Designing an antibody Fv against a bacterial cation transporter

The target is a bacterial cation transporter, possibly just one domain of it: MVFYRIKHHVPGRIKIEVPFIKGLSISALKELPPIPMPAGIKDVRPNPLTGSVVITYNHKDIDIVKYLEDIAFHLTTQNLMGTAGKIG

The starting Fv, with its heavy chain (HC) and light chain (LC) each numbered sequentially: VH: QVQLQQPGAELVKPGASVKMSCKASGYSFSFRPMTWVKQRPGQGLEWIGDILPLFGITNYNEKFKSKATLTVDTSSSTAYMQLRSLTSEDSAVYYCARPRLIFADPNDKGDYWGQGTSVTVSS VL: DIVLTQSPVSLAVSLGQRATISCRASESVYRSGINFMYWYQQKPGQAPKLLIYRASDLESGIPARFSGSGSRTDFTLTIHPVEADDVATYYCQQVFRGPRTFGGGTKLEIK

Structure prediction before any mutation:
């Protein structure tokens, strides 16, 4: 199981599949530890019914693919998202 | 207000198993990993492994993979570690901990440790 | 496994002086601006207590006389000025890759 998969990406908007959140309640989503939100990230919209997350961002300010890789590394090394040793 | 409560001592016989508890309170138990650490008398700290309670996902130090089993009961906010096939080398204090996250989140409440369970394996 | 080698094994420091404790990692623990290194203090009969995270960030409630420095493989914990309350054993720990290993410890005593 990988932490996330890119489903759709255009400059400024990326949709990823995050199996970890599928089936979580809204209250459970609020209990998740916060992730870093650097200045180039505009909005993060999780959908626990589908397990997807849509991120809108300023493509000139942030390399969104590298941001996602760094987040996945941090979450995996801290055992926060249930995917031991897999990034990717 | 975060607390991790461990029993103080366990006296066990060689070859037996012991299962010790770590009762958590004051934080969202399911969403933070629980870490287990061994310390023999007069010795340093050894990382045994951790468990994320939400799905029971574990990471083990290979040294302990045949010795220790980590589990949780989320309904009681309690983590467990079972040690099997006990020998004198297993006599130690065993800590549970909820570590500080590496992220730069100033609202993280820090790291918290139980007071440790002293396991004595006697012949 | 990433091996952490601490030096010295023990040291004695006069009150008010500087204590310097080294931790060397067998592999880099650095990624994207973060050093995945913690420093702990453990007093006899007590659980470890976090002092420093990310190699140099002081944990809330820890006195400013504790500081951490270094990067990638070479790290230092500095205590200045040393006070009587600092008698303890100090451990580094990397959290870059499993197993999340500790250094062997450095025992600080008052001379």
């Amino acid at each position: 199981m990988v932490f996330y998969r890119i489903k759709h990406h255009v400059p400024g908007r990326i949709k990823i599949e995050v199996p970890f959140i599928k089936g979580l309640s809204i209250s459970a989503l609020k209990e998740l530890p916060p992730i870093p939100m650097p200045a180039g990230i505009k909005d993060v919209r999780p959908n626990p019914l589908t397990g997807s997350v849509v991120i809108t961002y300023n493509h000139k300010d942030i390399d969104i693919v590298k941001y996602l890789e760094d987040i996945a590394f941090h979450l995996t090394t801290q055992n926060l998202m249930g995917t031991a040793g897999k990034i990717g | 207000q975060v607390q991790l409560q461990q029993p103080g001592a366990e006296l066990v016989k060689p070859g037996a198993s012991v299962k010790m508890s770590c009762k958590a309170s004051g934080y969202s138990f399911s969403f933070r990993p629980m870490t287990w650490v061994k310390q023999r008398p007069g010795q340093g700290l050894e990382w045994i492994g951790d468990i994320l309670p939400l799905f029971g996902i574990t990471n083990y130090n290979e040294k302990f993979k045949s010795k220790a089993t980590l589990t949780v009961d989320t309904s009681s906010s309690t983590a467990y570690m079972q040690l099997r096939s006990l020998t004198s080398e297993d006599s130690a204090v065993y800590y549970c901990a909820r570590p500080r996250l590496i992220f730069a989140d100033p609202n993280d409440k820090g790291d918290y440790w139980g007071q440790g369970t002293s396991v004595t394996v006697s012949s | 496994d990433i091996v952490l080698t601490q030096s010295p094994v023990s040291l004695a420091v006069s009150l008010g002086q500087r204590a310097t404790i080294s931790c060397r990692a067998s592999e880099s623990v650095y990624r994207s601006g973060i050093n995945f290194m913690y420093w702990y203090q453990q007093k006899p009969g007590q659980a470890p207590k976090l002092l420093i995270y990310r190699a140099s960030d002081l944990e809330s409630g820890i006195p400013a006389r504790f500081s951490g420095s270094g990067s990638r493989t070479d790290f230092t914990l500095t205590i200045h000025p040393v006070e009587a309350d600092d008698v303890a054993t100090y451990y580094c720990q990397q959290v870059f890759r499993g197993p999340r290993t500790f250094g062997g410890g450095t025992k600080l005593e008052i001379k």

All structures and binding effects here are computed predictions, not measurements.

Problem 1. LC R31, in CDR-L1, forms a salt bridge with target D70 and rests against target F73. Is LC R31A predicted to bind better than the starting design, our running best?

Solution. No, it is predicted to bind far more poorly, and no reliable pose emerges. Alanine has neither the charge to pair with an aspartate nor the reach to cover a ring, and both losses probably matter.

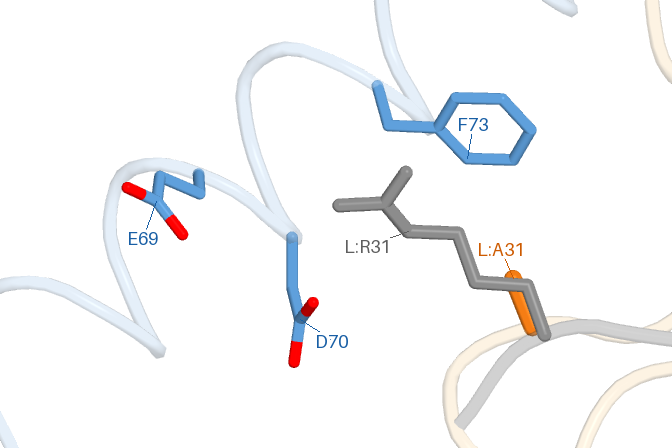
LC R31A near target E69, D70 and F73, with the old side chain gray, the new one orange and target residues blue. Only one of the repeated predictions is pictured each time, with dashes for its possible hydrogen bonds; a bond that most other predictions lack is treated as absent in the text.

Problem 2. HC F31, in CDR-H1, lies against target A28, E31 and L32. How does HC F31L stack up against the running best on predicted binding?

Solution. Behind it, with its placement uncertain. Leucine is still hydrophobic, so this patch seems to need the broad, flat ring as well.

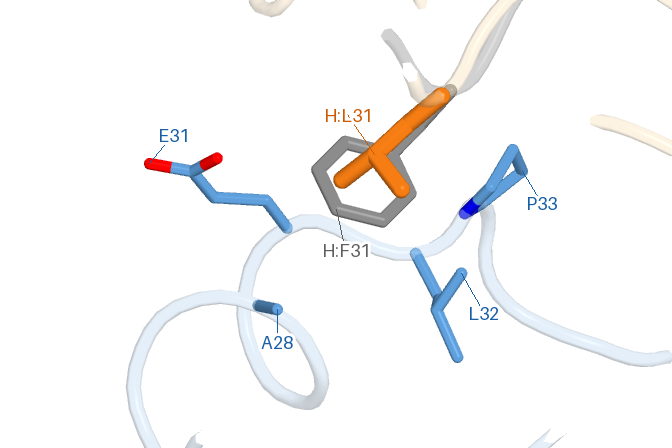
HC F31L beside target A28, E31, L32 and P33.

Problem 3. LC R31 contacts target D70 and F73. In CDR-L3, LC F96 also touches F73, and LC R100 hydrogen-bonds to the backbone of target T77. Does LC R31S+F96L+R100K cost us any predicted binding?

Solution. Yes, predicted binding drops, and the pose is unsettled. Less cover for target F73 and a missing salt bridge are plausible causes, but the three mutations cannot be separated.

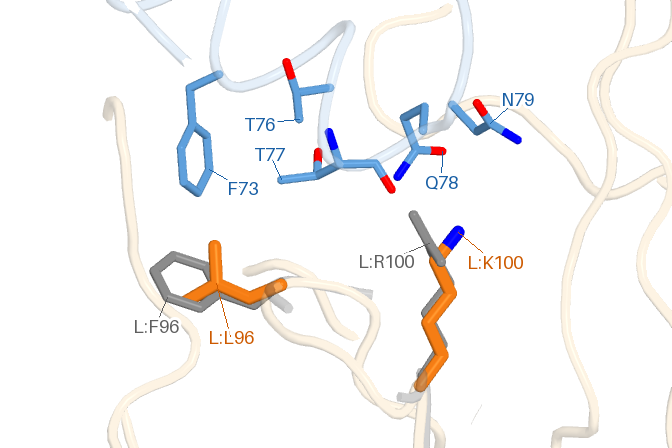
LC R100K and F96L, overlaid on the earlier design's pose, near target F73, T77 and Q78.

Problem 4. HC I102, in CDR-H3, touches target Q78 and hydrogen-bonds to it through its own backbone. Is HC I102A expected to enhance or reduce affinity?

Solution. It is expected to reduce it, and the model finds no dependable pose. Alanine can still make backbone hydrogen bonds, which points to lost side-chain bulk as the cause.

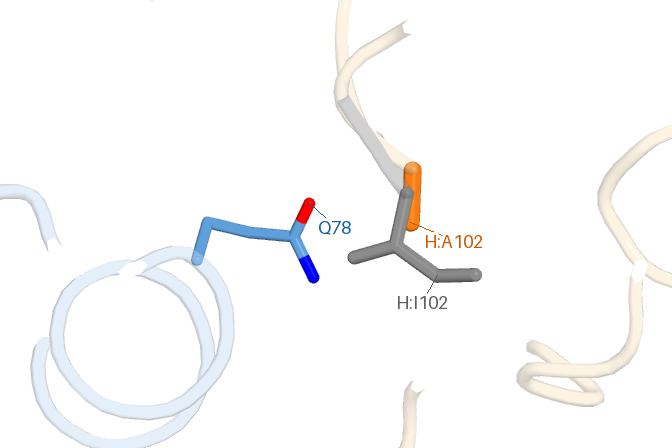
HC I102A next to target Q78.

Problem 5. HC F55, in CDR-H2, sits against target F20. Is HC F55K predicted to be the better binder?

Solution. Yes, it is predicted better and becomes the running best. The lysine still lies against target F20 and adds a hydrogen bond to its backbone, while HC I57 now touches F20 too. Lysine's hydrocarbon stem can plausibly replace the ring while its amine reaches a polar partner.

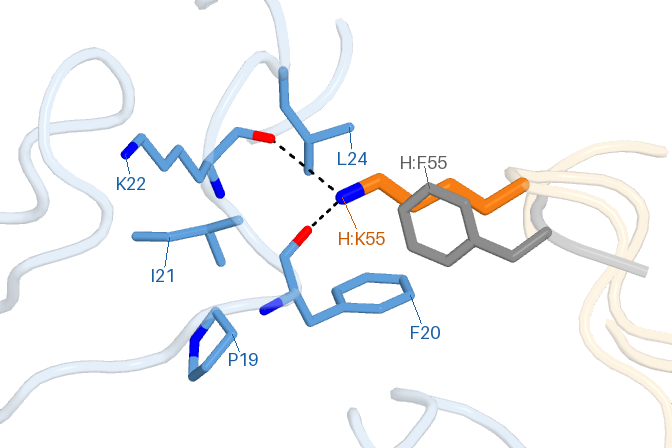
HC F55K among target P19, F20, I21, K22 and L24.

Problem 6. HC L101, in CDR-H3, touches target L80. Would HC L101Y be predicted to outdo the running best?

Solution. No, they are on par, so leucine stays. Tyrosine contacts target P33, P34 and L80 and hydrogen-bonds to the P34 backbone, and HC R32 now meets target P33. The extra contacts do not explain the tie.

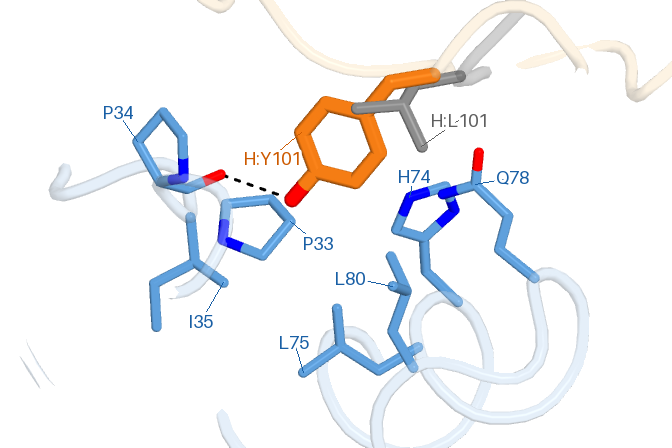
HC L101Y near target P33, P34 and L80.

Problem 7. HC F31 covers target A28, E31 and L32; HC L52, in CDR-H2, touches target F20, N79 and L80; HC D105, in CDR-H3, grazes target P34. Where does HC F31K+L52R+D105L stand against the running best on predicted binding?

Solution. Behind it. Of those target contacts, the lysine keeps only E31. The arginine loses F20 but keeps N79 and L80, hydrogen-bonding to the L80 backbone, and the new leucine settles against P34. Lost hydrophobic contact may outweigh the gains, though this trial singles out no mutation.

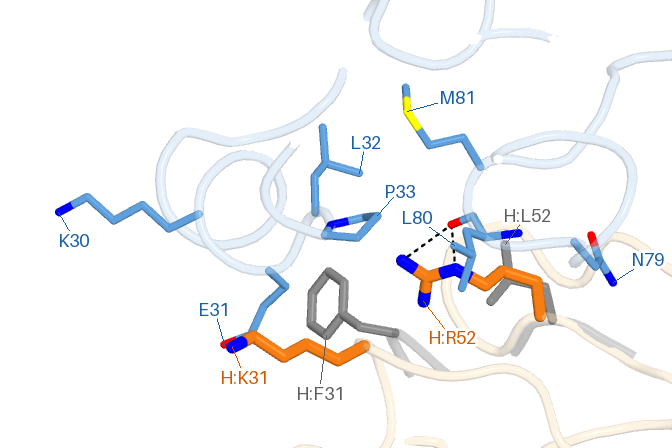
HC L52R and F31K near target E31, L32, N79 and L80.

Problem 8. HC P33, in CDR-H1, rests on target N79 and L80. HC I57, in CDR-H2, touches target F20 and G82, and its backbone hydrogen-bonds to N79. LC R31 contacts target D70 and F73 and here also bonds to the E69 backbone. Is HC P33N+I57Y with LC R31M predicted to cost us binding?

Solution. Yes, the predicted loss is large, and no credible pose remains. Methionine cannot form the salt bridge, which echoes trial 1, but the HC mutations may contribute too.

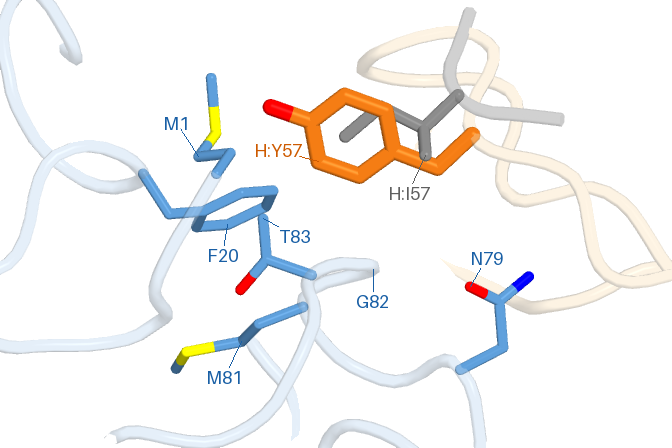
HC I57Y near target F20, N79, M81 and G82.

Problem 9. Return to HC F31 and its contacts with target A28, E31 and L32. Should we expect HC F31K alone to raise or lower affinity?

Solution. We should expect it to lower affinity. Lysine touches only target E31, and a nearby opposite charge apparently cannot repay the lost hydrophobic contact. This mutation could by itself account for trial 7.

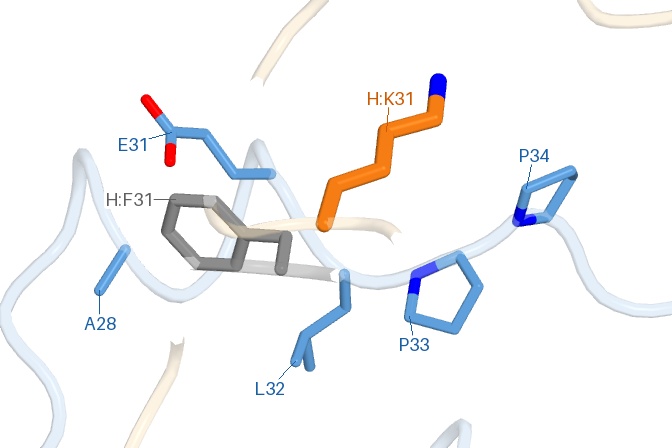
HC F31K beside target A28, E31 and L32.

Problem 10. HC I102 meets target Q78 through packing and a backbone hydrogen bond. Is HC I102Y predicted to be the better binder?

Solution. No, it is predicted comparable and is not carried forward. Tyrosine keeps both interactions, leans on target H74, and hydrogen-bonds to H74 and T77. The site evidently has room for a ring, but the new bonds may merely replace bonds to water.

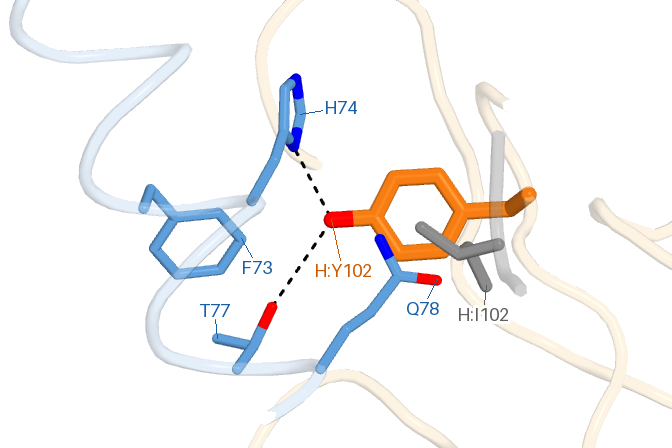
HC I102Y near target F73, H74, T77 and Q78.

Problem 11. LC F36, in CDR-L1, lies against target F73 and H74. Does LC F36Y give a better predicted binder than the running best?

Solution. Yes, it is predicted better and becomes the running best. Tyrosine contacts target F73 and Q78. HC I102 gains contact with target H74 and loses its backbone hydrogen bond to Q78, while LC V95 gains one. The hydroxyl probably suits these polar neighbors while the ring preserves packing.

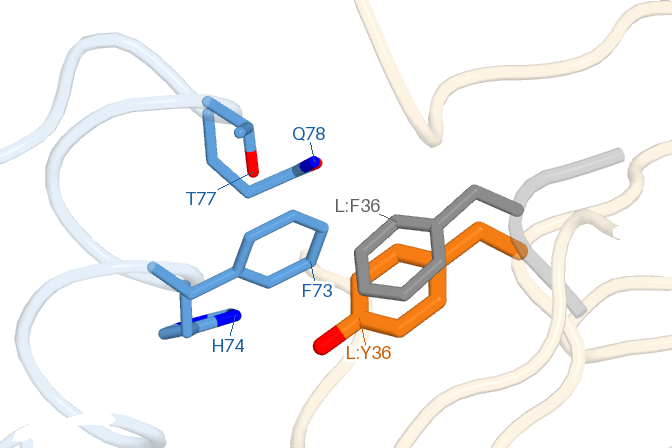
LC F36Y among target F73, H74, T77 and Q78.

Problem 12. HC T58, in CDR-H2, has no lasting target contact. In CDR-H3, HC L101 touches target P33 and L80, and HC F103 touches target P36 and H74. How does HC T58I+L101V+F103Y compare with the running best on predicted binding?

Solution. Roughly level, so none is kept. The isoleucine makes no lasting contact either, valine keeps target L80 but loses P33, and tyrosine retains both partners. These modest changes seem tolerated, although opposing effects could cancel.

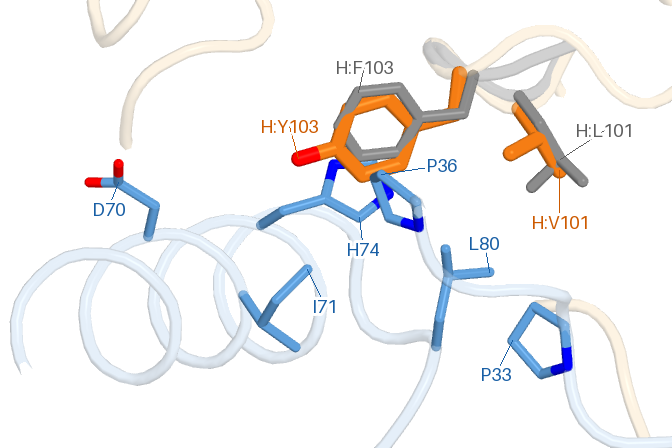
HC F103Y and L101V near target P33, P36, H74 and L80.

Problem 13. HC I102 now touches target H74 and Q78. LC F96 rests on target F73, while LC P99, also in CDR-L3, makes no consistent contact. Do we pay anything in predicted binding for HC I102K with LC F96D+P99H?

Solution. Yes, heavily, and the predicted pose is unreliable. Putting charges at two packing positions is a likely cause, and losing proline may loosen the loop, but the blame cannot be divided.

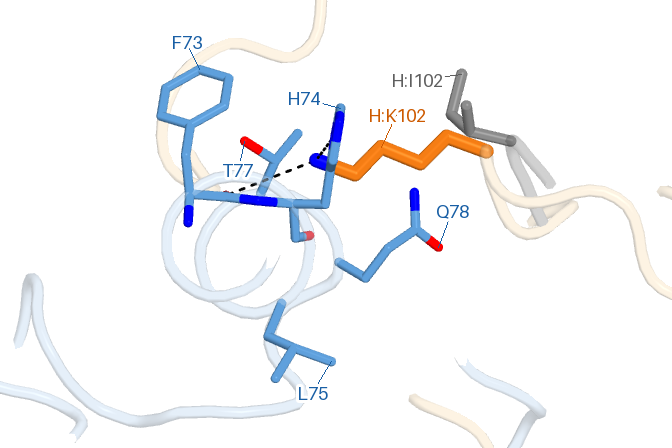
HC I102K near target F73, H74, T77 and Q78.

Problem 14. HC L54, in CDR-H2, touches target F20; HC I102 touches target H74 and Q78; HC K109, in CDR-H3, has no stable target contact. Is HC L54H+I102F+K109E expected to be affinity-enhancing or affinity-reducing?

Solution. It is expected to be enhancing, and it becomes the running best. Histidine stays on target F20, phenylalanine keeps only H74, and glutamate makes no stable contact. HC F31 spreads onto target F20 and L24, and HC S28 now packs against target E31. Meanwhile HC L52 loses target L80, and HC K55 loses both interactions with F20. Better packing around F20 may help, but no single mutation can claim the gain.

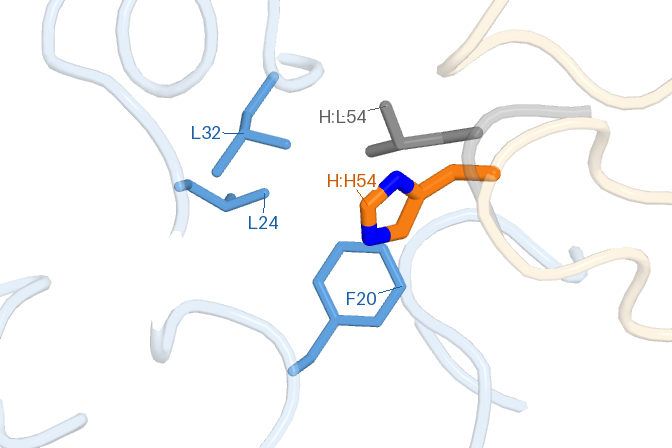
HC L54H near target F20, L24 and L32.

Problem 15. In the running best, LC Y36 contacts target F73 and Q78 and hydrogen-bonds to target H74. Is LC Y36I predicted to bind better?

Solution. No, it is predicted far worse. Isoleucine only brushes target F73 and H74, and the pose moves. HC D50 and HC I57 lose their hydrogen bonds to target N79, and LC V95 loses its bond to target Q78. A short, branched side chain apparently cannot brace the interface as a ring does.

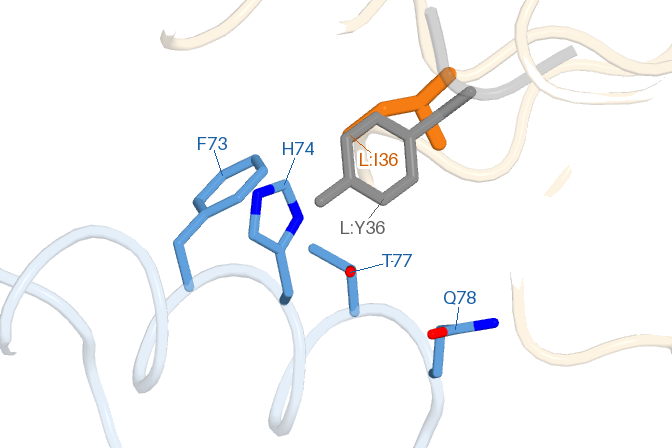
LC Y36I among target F73, H74, T77 and Q78.

The overall best comes from trial 14 and carries HC L54H+F55K+I102F+K109E with LC F36Y. It has a confidently modelled interface and is predicted to bind far better than the start: VH: QVQLQQPGAELVKPGASVKMSCKASGYSFSFRPMTWVKQRPGQGLEWIGDILPHKGITNYNEKFKSKATLTVDTSSSTAYMQLRSLTSEDSAVYYCARPRLFFADPNDEGDYWGQGTSVTVSS VL: DIVLTQSPVSLAVSLGQRATISCRASESVYRSGINYMYWYQQKPGQAPKLLIYRASDLESGIPARFSGSGSRTDFTLTIHPVEADDVATYYCQQVFRGPRTFGGGTKLEIK

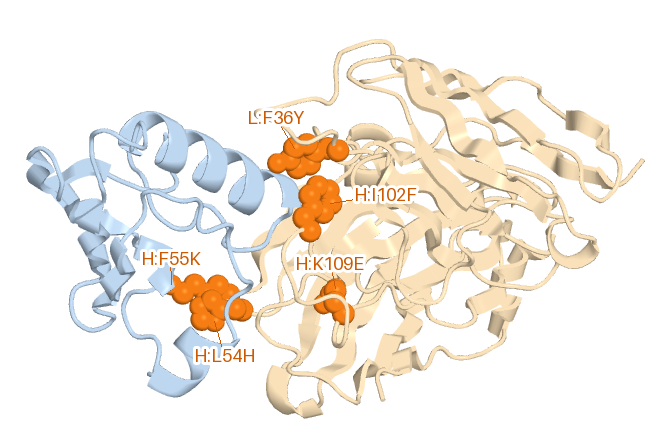
The whole final complex, with the target pale blue, the binder pale orange and side chains that differ from the start as orange spheres.

So what does this target want? Along its helix from D70 to Q78, the predictions favor arginine at LC 31 to pair with D70 and cover F73, tyrosine at LC 36, and a bulky, uncharged residue at HC 102. At the target's F20 to L32 patch, they favor phenylalanine at HC 31. Nearby, lysine is favored over phenylalanine at HC 55, although its contacts do not persist.

The best model also keeps hydrogen bonds from HC D50 and the HC I57 backbone to target N79, and from LC S32 to target K66 and D70, along with LC F96 against target F73, though none is tested alone. HC 101 appears tolerant. The predictions argue against removing the LC 31 arginine, replacing the rings at HC 31 or LC 36 with non-aromatic side chains, shrinking HC 102 to alanine, or assuming that more contacts must mean tighter binding.